# Minibinder variants against an HPt domain-containing protein

The target was an HPt domain-containing protein from Candidatus Rokubacteria bacterium.

Target sequence: MLVSQCRCAQSSSAPRAHDPPQRPRCERVAAAPADQEPVDLAVAMHWLGGDRRLLLELVGIFMDDSPKRLVSLRAAMSTSDIVQVEQLAHSLKGSAAILGAADLQSAARVLEDAAHDGHAEDGPRMVARIARELERAIAFFADPGWPTQLDGEAVP

Starting binder: SSPMERMLESILEILDEGPNDLVKIIEDLFEEIRESESRGGHVIIKREILRILQNIKLFLARLFVIVFKIYRAVKNA

Here is the predicted structure of the unmutated complex.
Amino acid sequence: MLVSQCRCAQSSSAPRAHDPPQRPRCERVAAAPADQEPVDLAVAMHWLGGDRRLLLELVGIFMDDSPKRLVSLRAAMSTSDIVQVEQLAHSLKGSAAILGAADLQSAARVLEDAAHDGHAEDGPRMVARIARELERAIAFFADPGWPTQLDGEAVP
Amino acid sequence: SSPMERMLESILEILDEGPNDLVKIIEDLFEEIRESESRGGHVIIKREILRILQNIKLFLARLFVIVFKIYRAVKNA
């Protein structure tokens, strides 16, 4: 609800190259880049041999199916169905790999490995990480401008 | 759900996993070859094998999309 106080820097009297005039800077991000993109389209295009239409089709399927898979993953975790948790994590890992969503892929791999080993006591935290990374990837693809990053016109 | 829908769902599950498993196999093979240090002819053979595997991966991904479209059409009928 309320904006983060750390991000609400007020701009000084004159904007710099990347500072809007009415937004001052309390503190720049001090650590590694915190706003790294959730999807690396170059990775996705490499895996798909440059087939832009195939990428668009796979994104459409991902946008339709991945939220349902998250719901199913939460349900499986809540009933301690570790076999189903492993299967759903495996499926999310694969979809993320093809689409270049490395952080989502990593989160899914961690849960898949834990479920495979029968050690999913930290499962709720791992599912929360998957949910966060999935939301980031979904938001990236929900932006109607994302296809222009393929160096082409948006496909209707 | 109709028998056709269940069959298409099973095929989609198989095709969804196939390209990802192939990607992992290819990545593991690349890493093994890189670590064993390549010289001469096996570098060229490695590249041809990887090209074939990449084409198989693309074929499976395209097949997945086709089957998914059929599934949606069946489900919407």

Nothing was measured in the lab: the structures and the effect of every swap were computed.

## Helix 1 and the target's W47 and K93

The first mutant, E to Y at position 27 in the binder's helix 1, left predicted affinity about the same. The glutamate had no stable partner, whereas the tyrosine lay against target W47, and binder A61 also settled onto target L54. The added packing brought no evident benefit, so the starting binder remained the parent sequence.

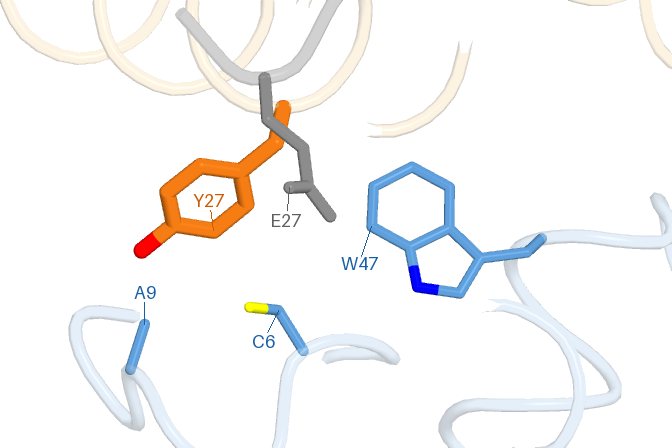
E to Y at position 27 near target W47, with the old side chain gray, the new one orange and target residues blue. Throughout, dashed lines are the polar contacts of just the one model drawn; the text follows the consensus of the predictions, so the two can differ.

With K to D at position 24, also in helix 1, predicted affinity was much higher. The lysine had made no lasting contact, but the aspartate formed a salt bridge with target K93, and the binder shifted its pose. Putting a negative charge in place of a positive one near that lysine probably explained the gain. This mutant became the parent sequence.

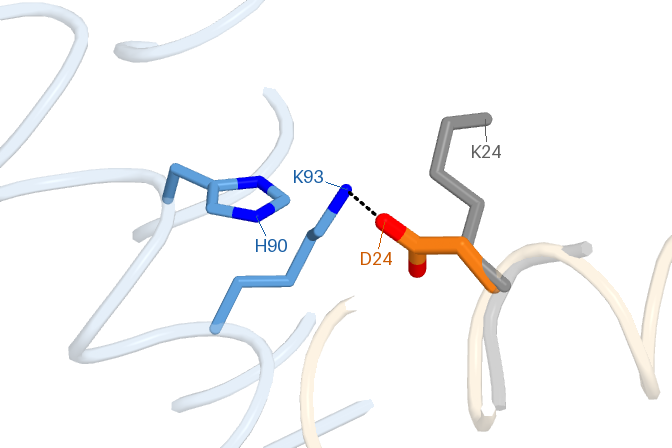
K to D at position 24, with target H90 and K93.

## The acidic side chains of helix 1 and the face of helix 2

Combining D to T at position 16 in helix 1 with R to Y at position 51 in helix 2 lowered predicted affinity. Binder D16 had formed a salt bridge with target R69, which the neutral threonine only grazed. Binder R51 had rested on target H18, while the tyrosine found no regular partner. Either loss could have been responsible, and neither swap was kept.

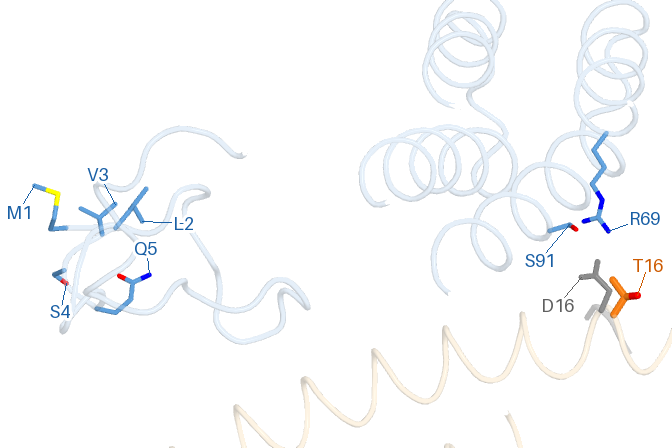
D to T at position 16, with target R69 and S91.

Predicted affinity was much lower after D to S at position 24 and V to I at position 65 in helix 2. In the parent sequence, D24 paired with target K93, and V65 sat against target E57 and L58. The mutant could not be placed reliably on the target, so its contacts were unknown. Losing the salt bridge was a plausible cause, although the larger isoleucine may also have fitted poorly.

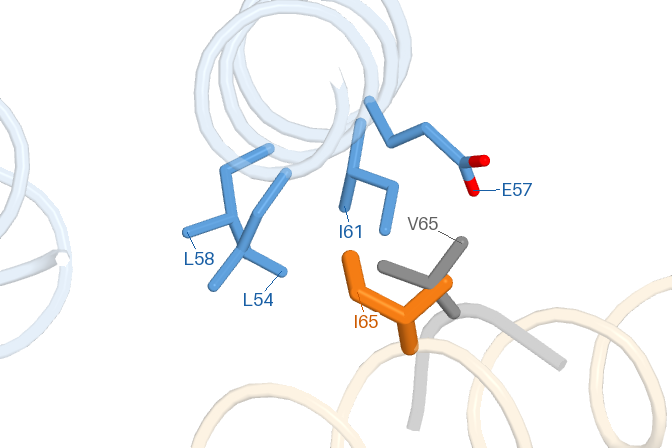
V to I at position 65, among target L54, E57, L58 and I61.

Two helix 1 swaps, D to T at position 16 and D to H at position 21, together gave lower predicted affinity. The threonine gave up the salt bridge to target R69 and merely brushed target G94, while the histidine lost the aspartate's hydrogen bond to target H90. As the pose moved, binder E17 picked up a hydrogen bond to that same H90, and binder N20 came off target G94. Both mutants carrying T16 had lost ground, which suggested that the acid mattered, though neither tested it alone.

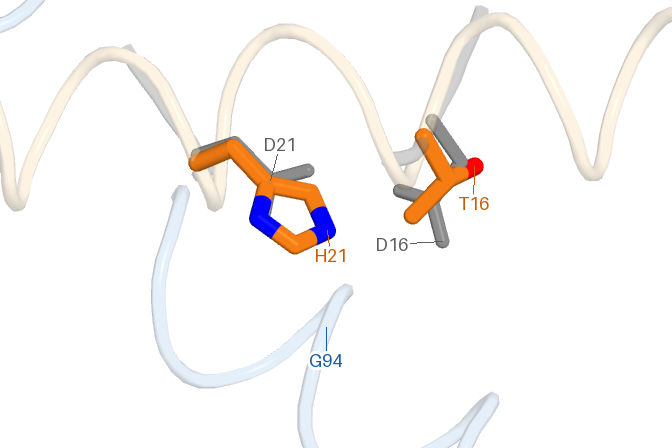
D to T at position 16 and D to H at position 21, with target G94.

For D to E at position 16 with F to W at position 64 in helix 2, predicted affinity came out far lower. The glutamate preserved the salt bridge to target R69 and hydrogen-bonded to target S91. The phenylalanine had covered target L58 and I61, but the tryptophan held only I61, and the pose shifted. The bulkier ring or the longer acid may have pushed the helices out of place.

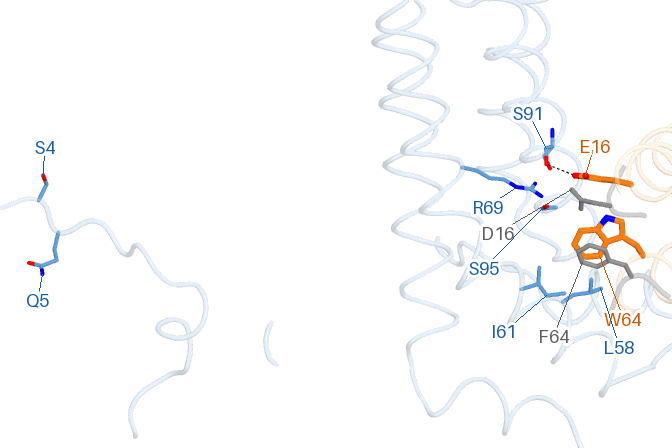
D to E at position 16 and F to W at position 64, with target L58, I61, R69 and S91.

## The target's hydrophobic patch and its edge

The mutant with E to Q at position 17 in helix 1 and A to L at position 61 in helix 2 had much higher predicted affinity. Position 17 went from a glancing contact with target H90 to no steady one. At position 61, alanine had scarcely reached target L54, whereas leucine nestled among target L54, L58 and I98. Filling this hydrophobic space was the likelier cause, although removing a charge may have contributed. Both swaps entered the parent sequence.

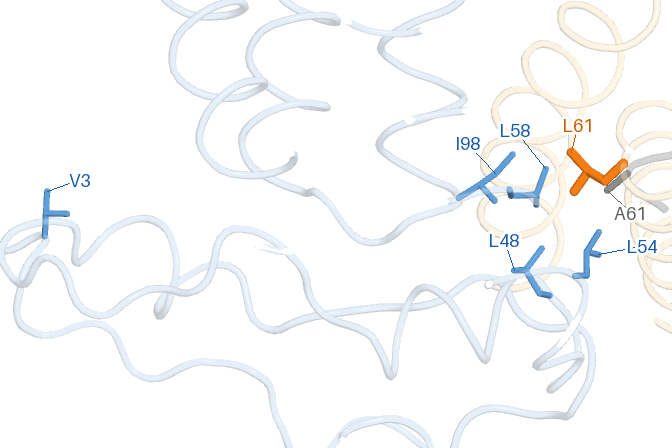
A to L at position 61, with target L48, L54, L58 and I98.

Swapping P to I at position 19 in helix 1 and F to K at position 68 in helix 2 raised predicted affinity. The isoleucine, like the proline, only skimmed target I98, though it may have suited the helix better. The lysine retained the phenylalanine's packing against target I61 and added a salt bridge to target D65, a natural use of a long carbon chain with a charged tip. Binder N20 also gained packing against target H90, and binder E27 a hydrogen bond to target Q105. Both swaps were carried forward, their separate shares unknown.

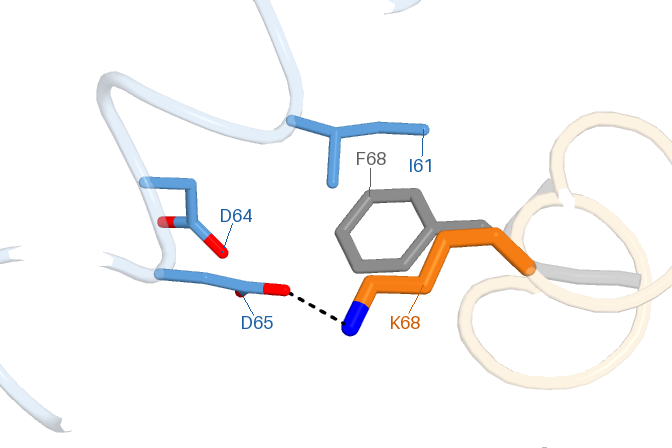
F to K at position 68, with target I61, D64 and D65.

## Around the target's H90 and W47

Lower predicted affinity followed N to H at position 20 and E to R at position 27, both in helix 1. The histidine kept the asparagine's contacts with target H90, S91 and G94 and added a hydrogen bond to the backbone of target S95. Binder E27 had lain against target W47, hydrogen-bonded to target Q105 and paired with target R109, but the arginine made only faint contact with target W47, A97 and Q105. A positive charge near R109 may have been costly, as may the histidine's bulk.

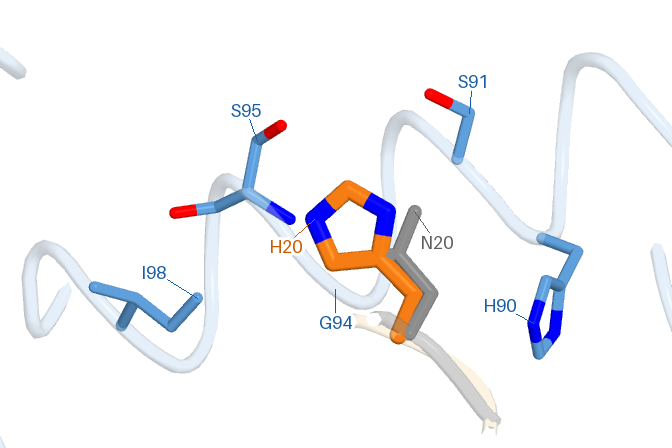
N to H at position 20, with target H90, S91, G94 and S95.

With F to E at position 30 in helix 1 and K to N at position 57 in helix 2, predicted affinity was higher. Position 30 went from no stable contact to grazing target H46. The lysine had leaned on target W47 and hydrogen-bonded to its backbone, while the asparagine hardly reached it. Binder N20 gained a hydrogen bond to target S91, but the contacts did not clearly explain the improvement. This mutant became the parent sequence.

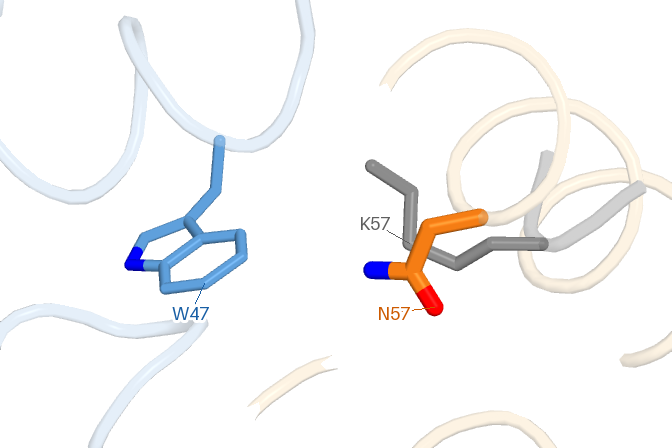
K to N at position 57, beside target W47.

Predicted affinity hardly moved with N to S at position 20 and R to E at position 72, late in helix 2. The serine let go of target S91 and G94 but stayed against target H90 and hydrogen-bonded to its backbone. The glutamate lost the arginine's salt bridge to target D64. New hydrogen bonds, from binder Q17 to the backbone of target Q87 and from the backbone of binder D21 to target H90, may have compensated. Neither swap was retained.

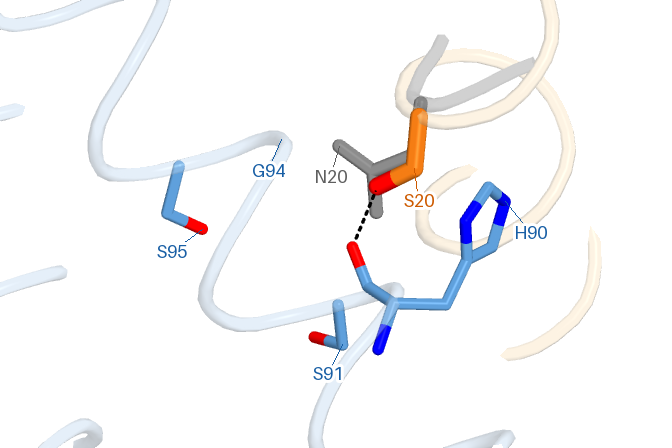
N to S at position 20, with target H90, S91, G94 and S95.

Pairing V to M at position 23 in helix 1 with R to Y at position 62 in helix 2 lowered predicted affinity. The methionine added target A97 to the valine's contacts with target W47 and I98. The tyrosine stayed against target L54 but replaced the salt bridge to target D51 with packing and a hydrogen bond. Binder N20 also lost its hydrogen bond to target S91. The polar losses perhaps outweighed the extra packing.

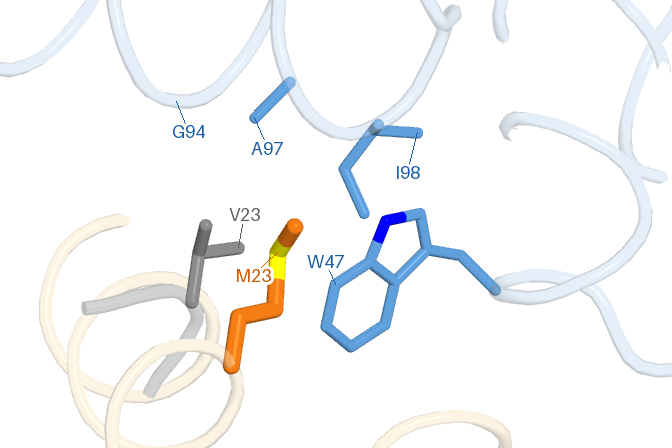
V to M at position 23, with target W47, G94, A97 and I98.

N to S at position 20, this time with E to I at position 27, gave essentially unchanged predicted affinity. The serine kept only target H90, and the hydrogen bonds from binder Q17 and D21 reappeared. The isoleucine still lay on target W47 but could not hydrogen-bond to target Q105, so that bond seemed dispensable here. The parent sequence stood.

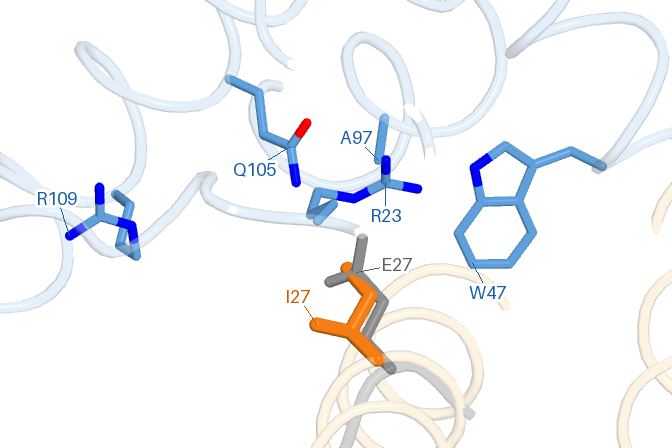
E to I at position 27, with target W47, A97, Q105 and R109.

## Helix 2 along the target's L48, L54 and E57

A mutant carrying E to Q at position 27 and L to R at position 58 in helix 2 roughly matched the parent sequence in predicted affinity. The glutamine preserved the contacts with target W47 and Q105. The arginine, like the leucine, rested on target L48, and it also reached target G49 and hydrogen-bonded to the backbone of target H46 and W47. The cost of taking a charged group out of water may have offset those bonds. The swaps were not kept.

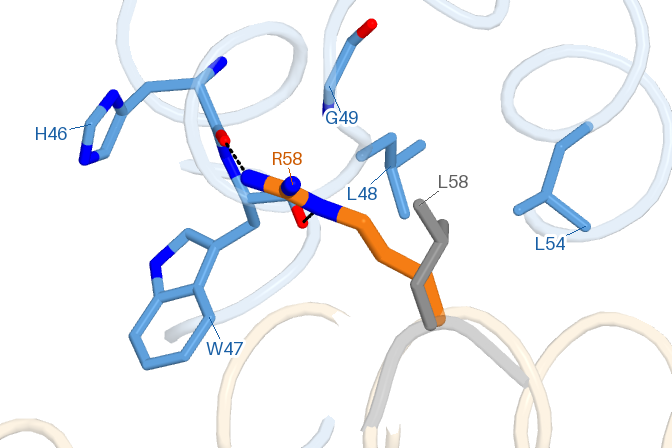
L to R at position 58, with target H46, W47, L48 and G49.

Predicted affinity was lower with D to N at position 24 and L to I at position 61. The aspartate had paired with target K93 despite the like charge of target E112 nearby, whereas the asparagine barely reached the lysine. The isoleucine added target L48 and L54 to the leucine's contacts with target L58 and I98. Binder V65 and R72 gained packing against target L54 and D64 respectively, while binder N20 lost its hydrogen bond to target S91. Given the other results at position 24, the missing charge was the likelier cause.

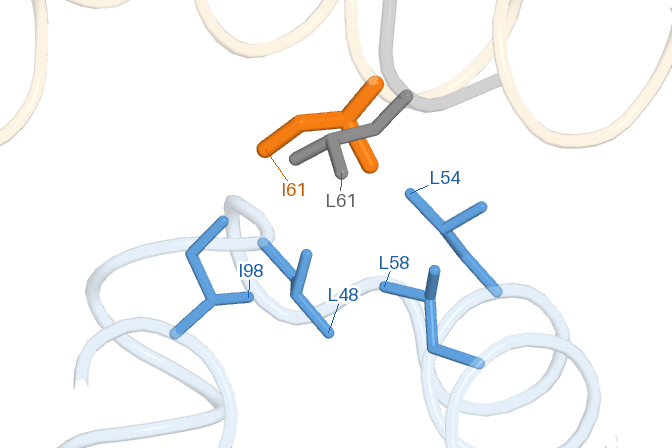
L to I at position 61, with target L48, L54, L58 and I98.

Two helix 2 swaps, R to Y at position 47 and K to Q at position 69, left predicted affinity about level. Neither side chain at position 47 engaged the target consistently. At position 69, a salt bridge to target E57 became a hydrogen bond, but a positive charge near target R53 also disappeared, so the effects may have cancelled. Binder V65 gained contact with target L54. The parent sequence was retained.

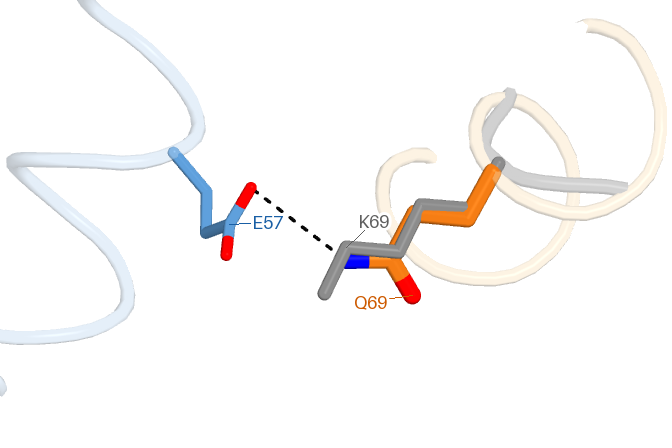
K to Q at position 69, beside target E57.

## The whole interface

The best design carried Q17, I19, D24, E30, N57, L61 and K68 in place of the starting residues. Its predicted affinity was much higher than the starting binder's, and its interface was modelled with confidence.

Best design: SSPMERMLESILEILDQGINDLVDIIEDLEEEIRESESRGGHVIIKREILRILQNINLFLLRLFVIVKKIYRAVKNA

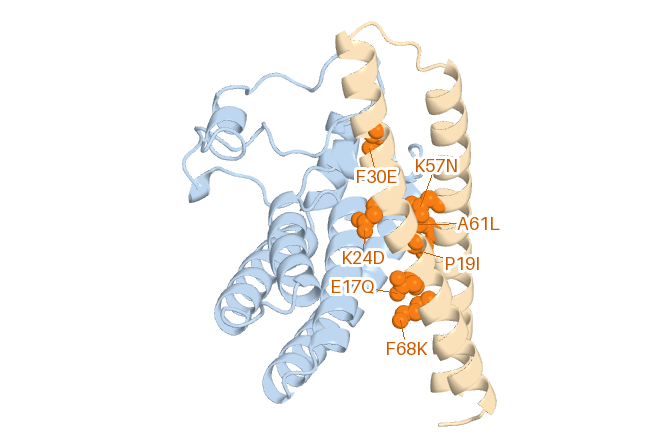
The whole final complex, with the target pale blue, the binder pale orange and side chains that differ from the start as orange spheres.

On helix 1, the predictions favored acids facing the target's basic residues. The clearest case was binder D24 opposite target K93, the only gain isolated by a single swap. Paired swaps also supported binder D16 opposite target R69 and, less directly, binder D21 at target H90. Binder V23, I26 and E27 covered target W47, with position 27 tolerating several neutral side chains, while position 20 accommodated asparagine or serine.

On helix 2, they favored a hydrophobic center, with binder L61, F64 and V65 across target L58, I61 and I98. Basic side chains flanked it, notably binder R62 at target D51 and binder K68 at target D65. The salt bridges from positions 69 and 72 appeared more negotiable.

The predictions argued most consistently against removing the acid at position 24. Other binder residues to avoid, each judged only alongside a second swap, were threonine or glutamate at 16, histidine at 20 or 21, methionine at 23, arginine at 27, tyrosine at 62 and tryptophan at 64.